Client: An aspartate stands out among the mostly uncharged residues that this minibinder meets on its target, the endoribonuclease MazF from Bacillota.

The target sequence is MMRRGDVYLADLSPVQGSEQGGIRPVVIIQNDTGNKYSPTVIVAAITGRINKAKIPTHVEIEKSKYKLDKDSVILLEQIRTLDKNRLKEKLTYLSDKKMKEVNNAIDISLGLHTIRSHKA

The starting binder is MTKEEKEKYRQYYNNIVFNLAALFLELNGIKDPEKAKEIAKDPEFQKEFKKYYPPEYIKNPMIPGPQPLSEIMQKGGLKEFLQKAIEKIKKSQ

Predicted starting complex, target first:
């Protein structure tokens, strides 16, 4: 079953403007109730790591730790809703620790207050 | 649009609105689908969100349309509405 924190290949075409397109990895950031029942899913794009300044809405992920073909970065400024039919195979899943970094980057990207309860 | 396309748009729209509300609640430590449904049904939230998800996006449902969600949250009343709704829930706890 698809869960928040899973990484899938997804078809992100067609796109507009500076959006990331093509077939590439995405991380599921949608709540698990929606993951079970909704025909759509909220995702963030993943792209290859670029040697540039630290960006608060980017979360780095290492290829060797997550079995990706290259070191990558999650782009939390590029949150999209996709039809689930665009999802292909599951590649991996992120640890709880990495998902805490993702949550913080989402908060920054959406302009929310950064202090949040981390209790289950 | 055909009758079938209108029904598909309505279903996608309702699910997208719910999942956005649920995302905001979860970011604030609130895992409560019933509260997400209440937020999603609110007329002010519906009115504000519909500006960014017109029917022509049914074939490629991206939120918020061609713009990243971060840009929509900066320009519209969606963030203010969601923040007020979350504060109201926290006060009732």
């Amino acid at each position: 079953m698809m869960r928040r924190g899973d990484v899938y290949l997804a078809d992100l075409s067609p796109v507009q403007g500076s959006e990331q397109g093509g077939i590439r990895p995405v991380v599921i950031i949608q709540n698990d109730t929606g993951n079970k029942y909704s025909p759509t899913v909220i995702v963030a794009a993943i792209t290859g790591r670029i040697n540039k300044a630290k960006i608060p809405t980017h979360v780095e992920i290492e290829k060797s730790k997550y079995k990706l073909d290259k070191d990558s970065v999650i782009l939390l400024e590029q949150i999209r809703t996709l039809d689930k039919n665009r999802l292909k195979e599951k590649l991996t899943y992120l640890s709880d620790k990495k998902m805490k970094e993702v949550n913080n980057a989402i908060d920054i990207s959406l302009g929310l207050h950064t202090i949040r309860s981390h209790k289950a | 649009m055909t009758k079938e396309e209108k029904e598909k748009y309505r279903q996608y729209y309702n699910n997208i609105v719910f999942n956005l509300a649920a995302l905001f609640l979860e970011l604030n430590g609130i895992k409560d689908p019933e509260k997400a449904k209440e937020i999603a049904k609110d007329p002010e939230f519906q009115k504000e969100f519909k500006k960014y998800y017109p029917p022509e996006y049914i074939k490629n449902p991206m939120i918020p349309g061609p713009q990243p969600l971060s840009e929509i949250m900066q320009k519209g009343g969606l963030k203010e509405f969601l923040q007020k709704a979350i504060e109201k829930i926290k006060k009732s706890q």

How do they fit together?

Consultant: All structures and outcomes here come from comparing computed predictions, not from measurements. That aspartate, target D83, hydrogen-bonds to binder Y12 in helix 1. Along the same helix, I16 rests on target T40 and T81, and N19 hydrogen-bonds to target Q30, N31 and S38. Binder F24, L69 and M73 cover a hydrophobic patch formed by target I79, L110 and L112. Residues are the binder's unless I assign them to the target, and each trial is compared with the best design so far, the incumbent.

Client: Assuming K59I/I63T were built, would it beat the starting design?

Consultant: Probably not; it is predicted to fall short. K59 in helix 4 has no lasting target contact, while loop residue I63 lies against target T81. The variant cannot be placed reliably, so its contacts offer no explanation.

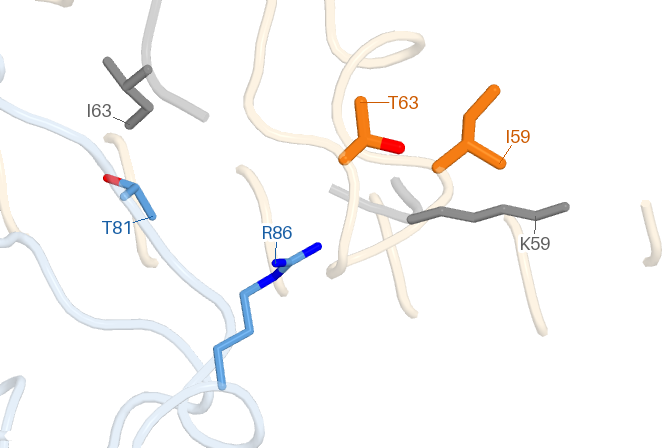
K59I/I63T laid onto the earlier pose near target T81 and R86, with old side chains gray, new ones orange and target residues blue. In every panel, a dashed line is a polar contact in that particular model; a bond that most other predictions lack is treated as absent in the text.

Client: How would you classify E26S/M62K: enhancing, neutral or detrimental?

Consultant: Detrimental to predicted affinity. E26 in helix 1 grazes target R4 and N31, and serine grazes only the latter. Loop position 62 has no steady partner either way. Elsewhere, N19 and A22 lose target N31, and N15 loses target S38, which suggests that helix 1 sits less well.

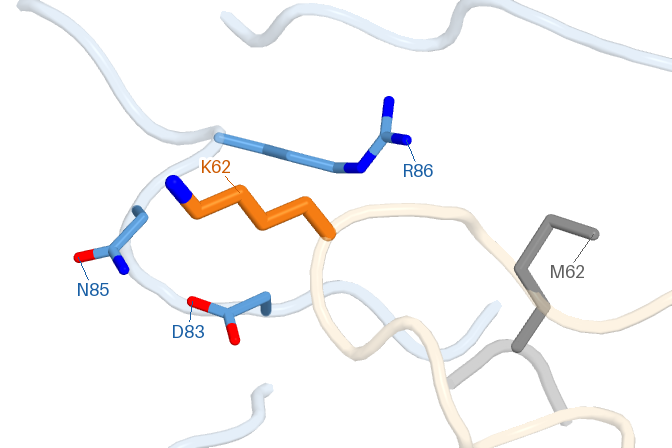
M62K near target D83, N85 and R86, with the old binder laid onto the new pose.

Client: Should I expect P61D/S70Y to leave binding intact, or change it?

Consultant: Expect a large change for the worse. Loop residue P61 skims target D83, and S70 in helix 5 skims target E77, S109 and L110. No dependable pose emerges for the variant. Repulsion between aspartates or crowding by tyrosine could be responsible, but both are guesses.

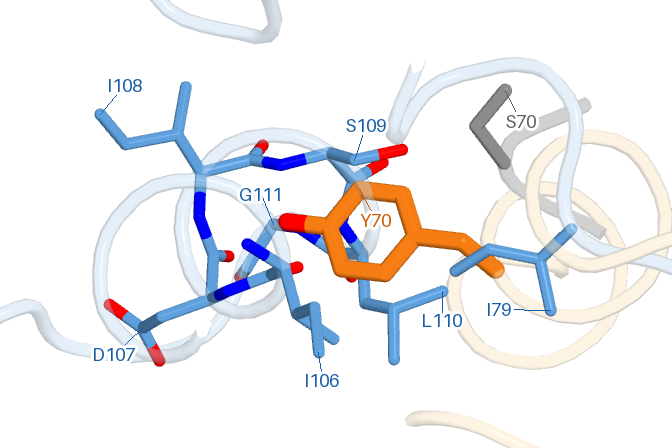
S70Y laid onto the earlier pose near target I79, S109 and L110.

Client: Were the binder to carry N15A/P64G, how would it fare?

Consultant: It is predicted to do better, and becomes the incumbent. In helix 1, N15 lies against target S38 and P39, and alanine keeps the proline contact. Loop position 64 has no steady partner before or after. Q11 also gains target P39, and S70 gains target S109. A small, helix-favoring alanine plausibly suits this spot, though the glycine may contribute.

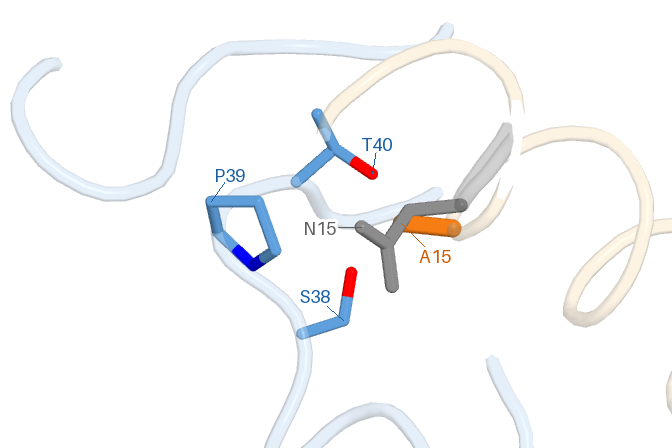
N15A beside target S38, P39 and T40.

Client: Does F24V impair binding?

Consultant: No, it improves predicted binding and is carried forward. F24 in helix 1 touches target L110 and L112, whereas valine reaches only the latter. This lone replacement earns the credit despite losing a contact, perhaps because a compact hydrophobic group fits beside those leucines more easily than a ring.

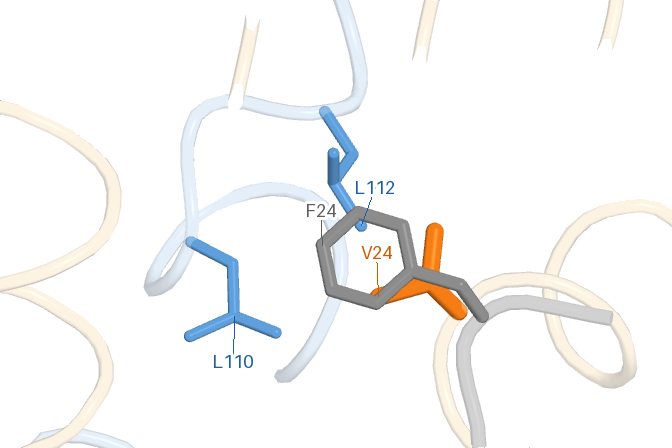
F24V beside target L110 and L112.

Client: So if I introduce Q11E/G29Y, does binding go down?

Consultant: Yes, predicted binding drops sharply. Q11 in helix 1 leans on target P39, and loop residue G29 has no steady partner. The variant's placement is too uncertain to interpret. Glycine permits backbone shapes that tyrosine resists, but the new charge could also matter.

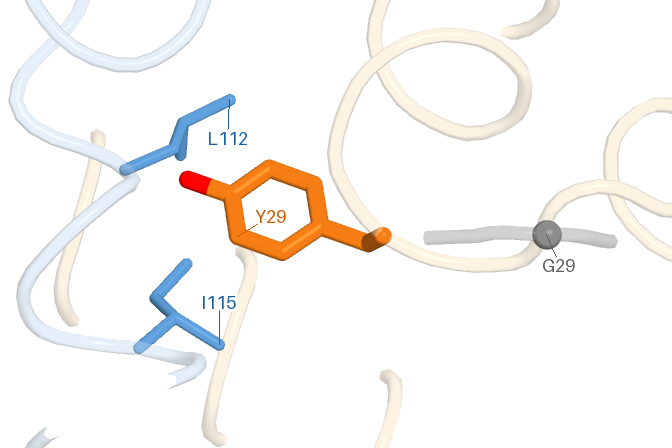
G29Y laid onto the earlier pose near target L112 and I115.

Client: Assuming L69P were built, would it beat the incumbent?

Consultant: Probably not; it is predicted to fall far short. L69 in helix 5 sits against target I79, and proline gives up that contact. I16 also loses target T40. New contacts from Q67, S70 and Q74 do not compensate. Proline probably both removes useful hydrophobic packing and distorts the helix, since it lacks a backbone amide hydrogen.

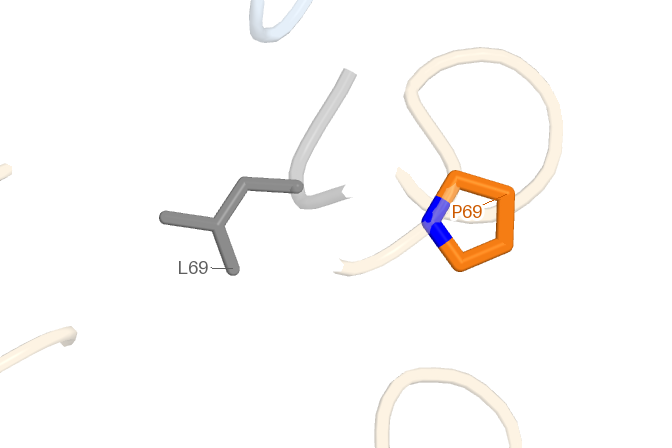
L69P, with the old binder laid onto the new pose.

Client: Is M62Y/Q74T enhancing, neutral or detrimental?

Consultant: Neutral in the prediction, so the incumbent stays. Here M62 nestles against target L12, S13 and R86, and tyrosine holds none of them. Q74 in helix 5 hydrogen-bonds to the backbone of target S109, while threonine only brushes target L110. I63 picks up target L82 and R86, possibly offsetting those losses.

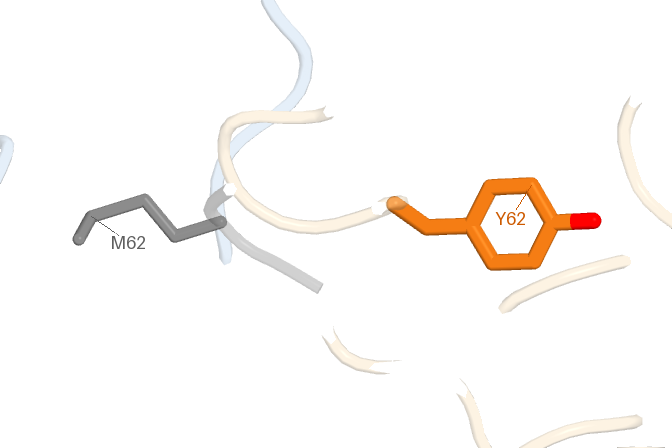
M62Y, with the old binder laid onto the new pose.

Client: Should I expect V17A/Q83L to leave binding intact, or change it?

Consultant: Expect a change for the better, and both are kept. Position 17 in helix 1 has no steady target contact with either side chain. In helix 6, Q83 rests on target I115, while leucine just grazes target L112. E26 gains target N31, but these contacts do not clearly explain the improvement.

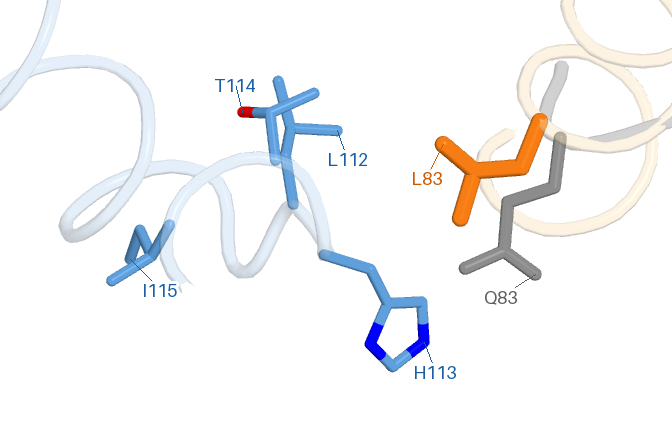
Q83L near target L112, H113, T114 and I115.

Client: Were the binder to carry N19S, how would it compare with the incumbent?

Consultant: Likely worse, by the prediction. N19 hydrogen-bonds to target Q30, N31 and S38, and serine keeps only the first bond while adding contact with target I42. New backbone-directed bonds from G64 and S70 do not rescue it. Asparagine's longer amide, which both donates and accepts hydrogen bonds, seems better able to span this polar site.

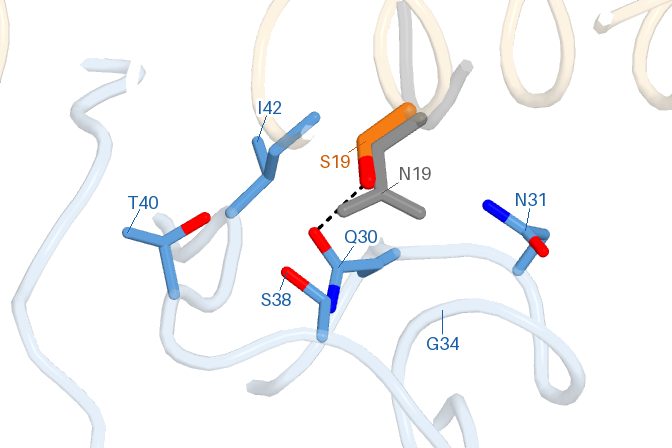
N19S among target Q30, N31, S38 and I42.

Client: Does L23V impair binding?

Consultant: Yes, modelled binding is impaired. L23 in helix 1 lightly touches target R4, I29, I42 and L110, while valine settles against target Q30. Leucine's reach toward hydrophobic neighbors may matter, as may valine's weaker preference for helices.

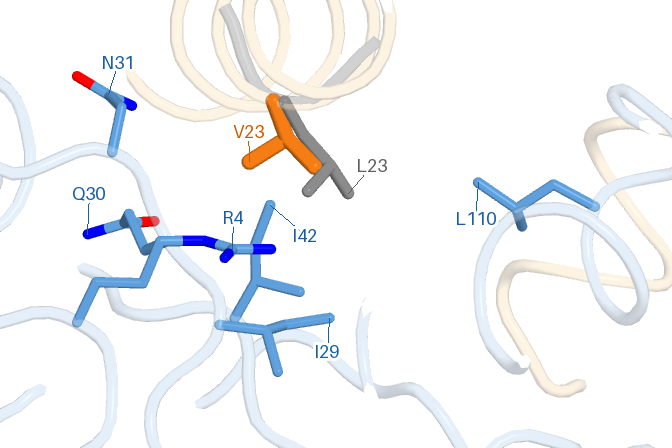
L23V among target R4, I29, Q30, I42 and L110.

Client: So if I introduce M62Y/Q74W, does binding go down?

Consultant: No, it is predicted to hold steady, and the incumbent stays. M62 only skims target P14 and R80 in this comparison, whereas tyrosine lies on target P14 and V15. Tryptophan keeps Q74's bond to the backbone of target S109 and adds target L110 and G111, while K79 loses target L112. The larger rings bring no net benefit.

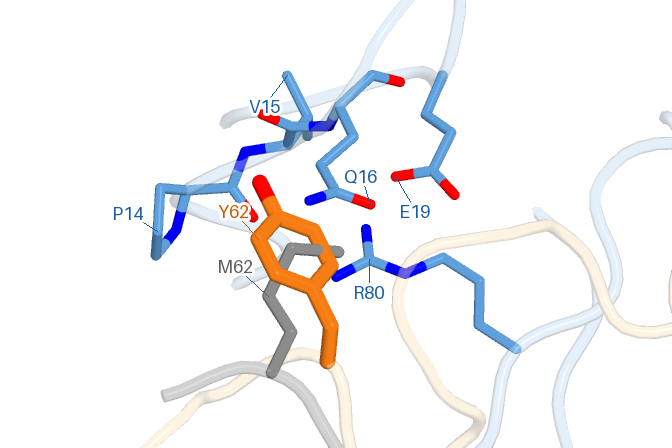
M62Y near target P14, V15 and R80.

Client: Assuming Q11K/I63P were built, would it beat the incumbent?

Consultant: Probably not; they are predicted to be even, so neither replacement is kept. Lysine touches target P39 just as glutamine does, and proline trades isoleucine's contact with target T81 for target R86. This loop apparently accommodates more than one arrangement.

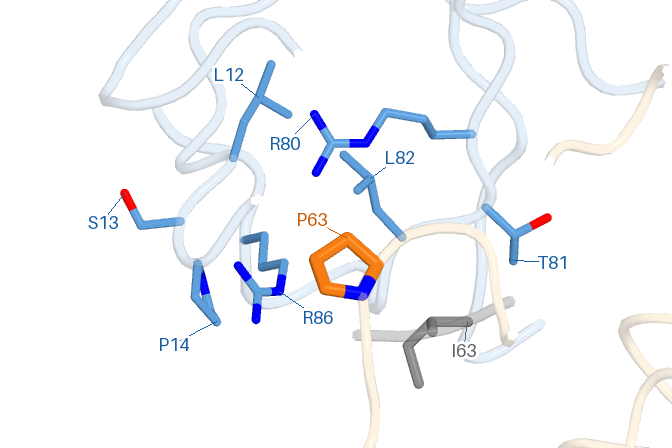
I63P near target T81, L82 and R86.

Client: How would you classify Y12R/S70L: enhancing, neutral or detrimental?

Consultant: Enhancing for predicted affinity, making this the incumbent. Y12 lies across target P39, T40 and D83 and hydrogen-bonds to the aspartate; arginine exchanges all that for a salt bridge with it. L70, like serine, only brushes target E77, S109 and L110. P61 takes over target T81 from I16, and E26 loses target N31. Charge pairing is an appealing explanation, but leucine might also help by stabilizing helix 5.

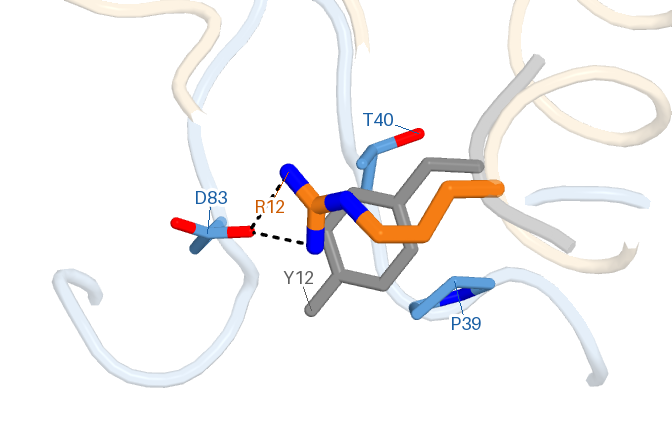
Y12R beside target P39, T40 and D83.

Client: Should I expect F18L/P66V to leave binding intact, or change it?

Consultant: Expect it to get much worse. F18 in helix 1 rests on target T33, and P66 in helix 5 on target Q78; neither replacement keeps a steady contact. N19 and A22 also lose target N31, and I16 shifts from target T40 to target T81. Both helices seem disturbed, so the blame cannot be divided.

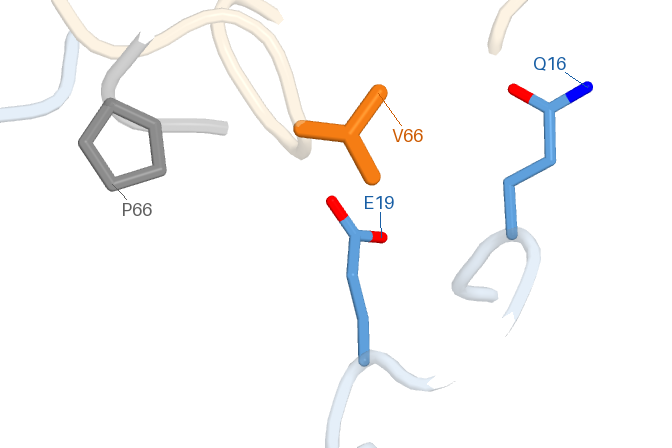
P66V near target Q16 and E19, with the old binder laid onto the new pose.

Client: Were the binder to carry A15L/P66A, how would it fare?

Consultant: Far worse than the incumbent, the prediction suggests. A15 fits against target S38 and P39, but leucine keeps only the serine. A66 retains target Q78 and adds a backbone hydrogen bond to target E19. Leucine may be too bulky here, or proline's rigidity may be missed.

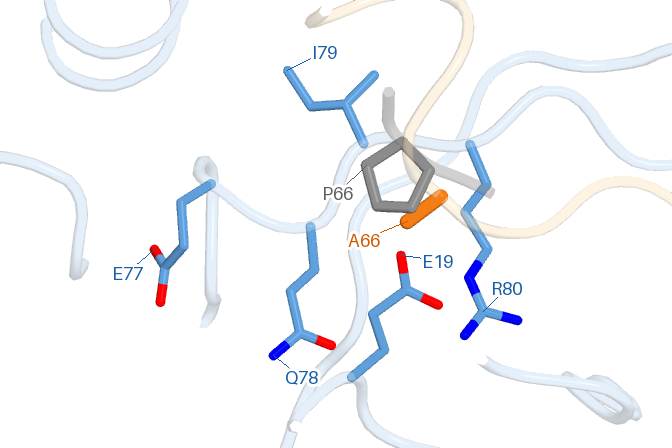
P66A near target E19, Q78 and R80.

Client: Does M62L/P66Y impair binding?

Consultant: Yes, predicted binding is badly impaired. In this incumbent M62 contacts target L12, L82 and R86, and leucine retains only the arginine. Y66 keeps target Q78, adds target E19 and R80, and bonds to that glutamate through its own backbone. The added contact may not make up for the backbone shape that proline imposes, though the loss at 62 could contribute.

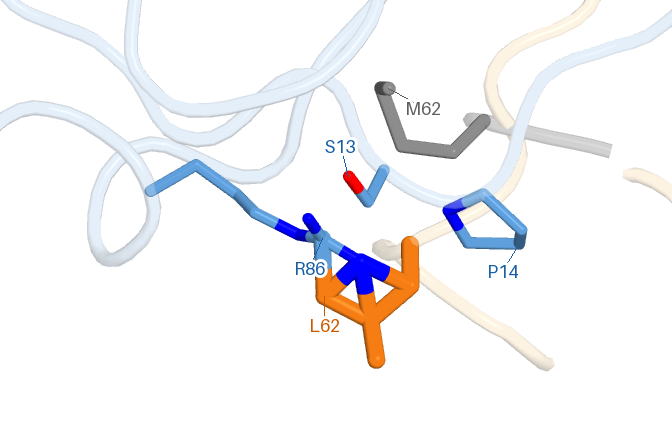
M62L near target S13, P14 and R86, with the old binder laid onto the new pose.

Client: So if I introduce R12Y/P66I, does binding go down?

Consultant: Yes, it is predicted to drop. Tyrosine recovers its earlier packing and hydrogen bond but gives up the salt bridge with target D83. Isoleucine extends beyond target Q78 to target E19 and R80, while I16 takes target T81 back from P61. The result fits a preference for R12, P66 or both.

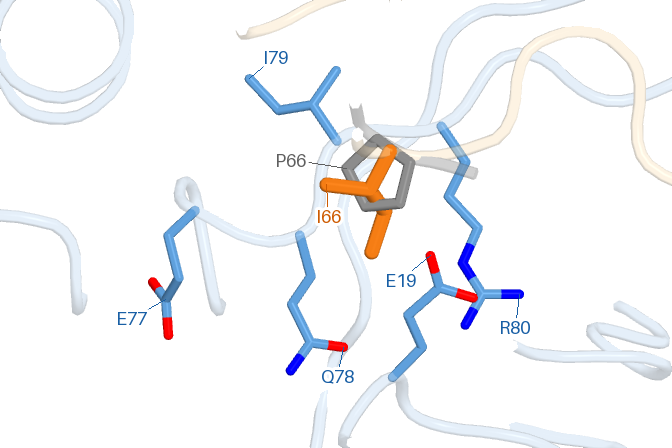
P66I near target E19, Q78 and R80.

Client: Which design ranks best overall?

Consultant: The one carrying Y12R/N15A/V17A/F24V/P64G/S70L/Q83L. It is predicted to bind far better than the start, and its interface is modelled with confidence.

Its sequence is MTKEEKEKYRQRYNAIAFNLAALVLELNGIKDPEKAKEIAKDPEFQKEFKKYYPPEYIKNPMIGGPQPLLEIMQKGGLKEFLLKAIEKIKKSQ

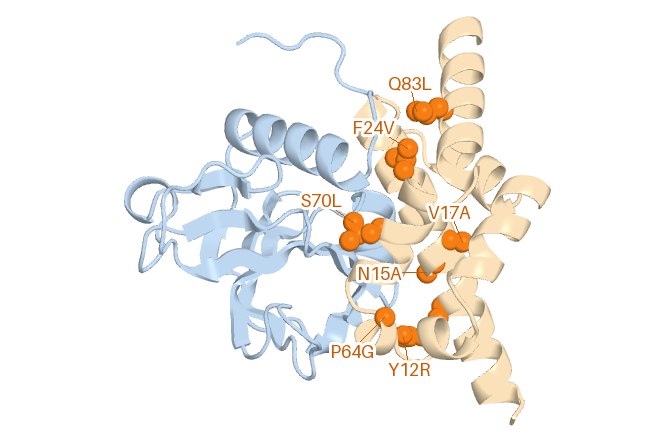
The whole final complex, with the target pale blue, the binder pale orange and side chains that differ from the start as orange spheres.

Client: What does this target want from a binder?

Consultant: Along helix 1, the predictions favor asparagine at 19 to bond with target Q30, N31 and S38, leucine over valine at 23, and valine over phenylalanine at 24. In helix 5, they favor leucine over proline at 69, against target I79. Single replacements support each of these.

Paired replacements point less firmly to a positive arginine at 12 facing target D83, a small alanine at 15 beside target P39, an aromatic ring at 18 on target T33, and proline at 66 on target Q78. M73 on target L110 and L112, and K79 bonded to the backbone of target G111, also line the interface but are untested. Positions 62, 63 and 74 tolerate some variation.

The predictions argue against shortening N19, putting proline at 69, or replacing P66, since every pair that removes that proline ranks lower, even when the new side chain touches more of the target.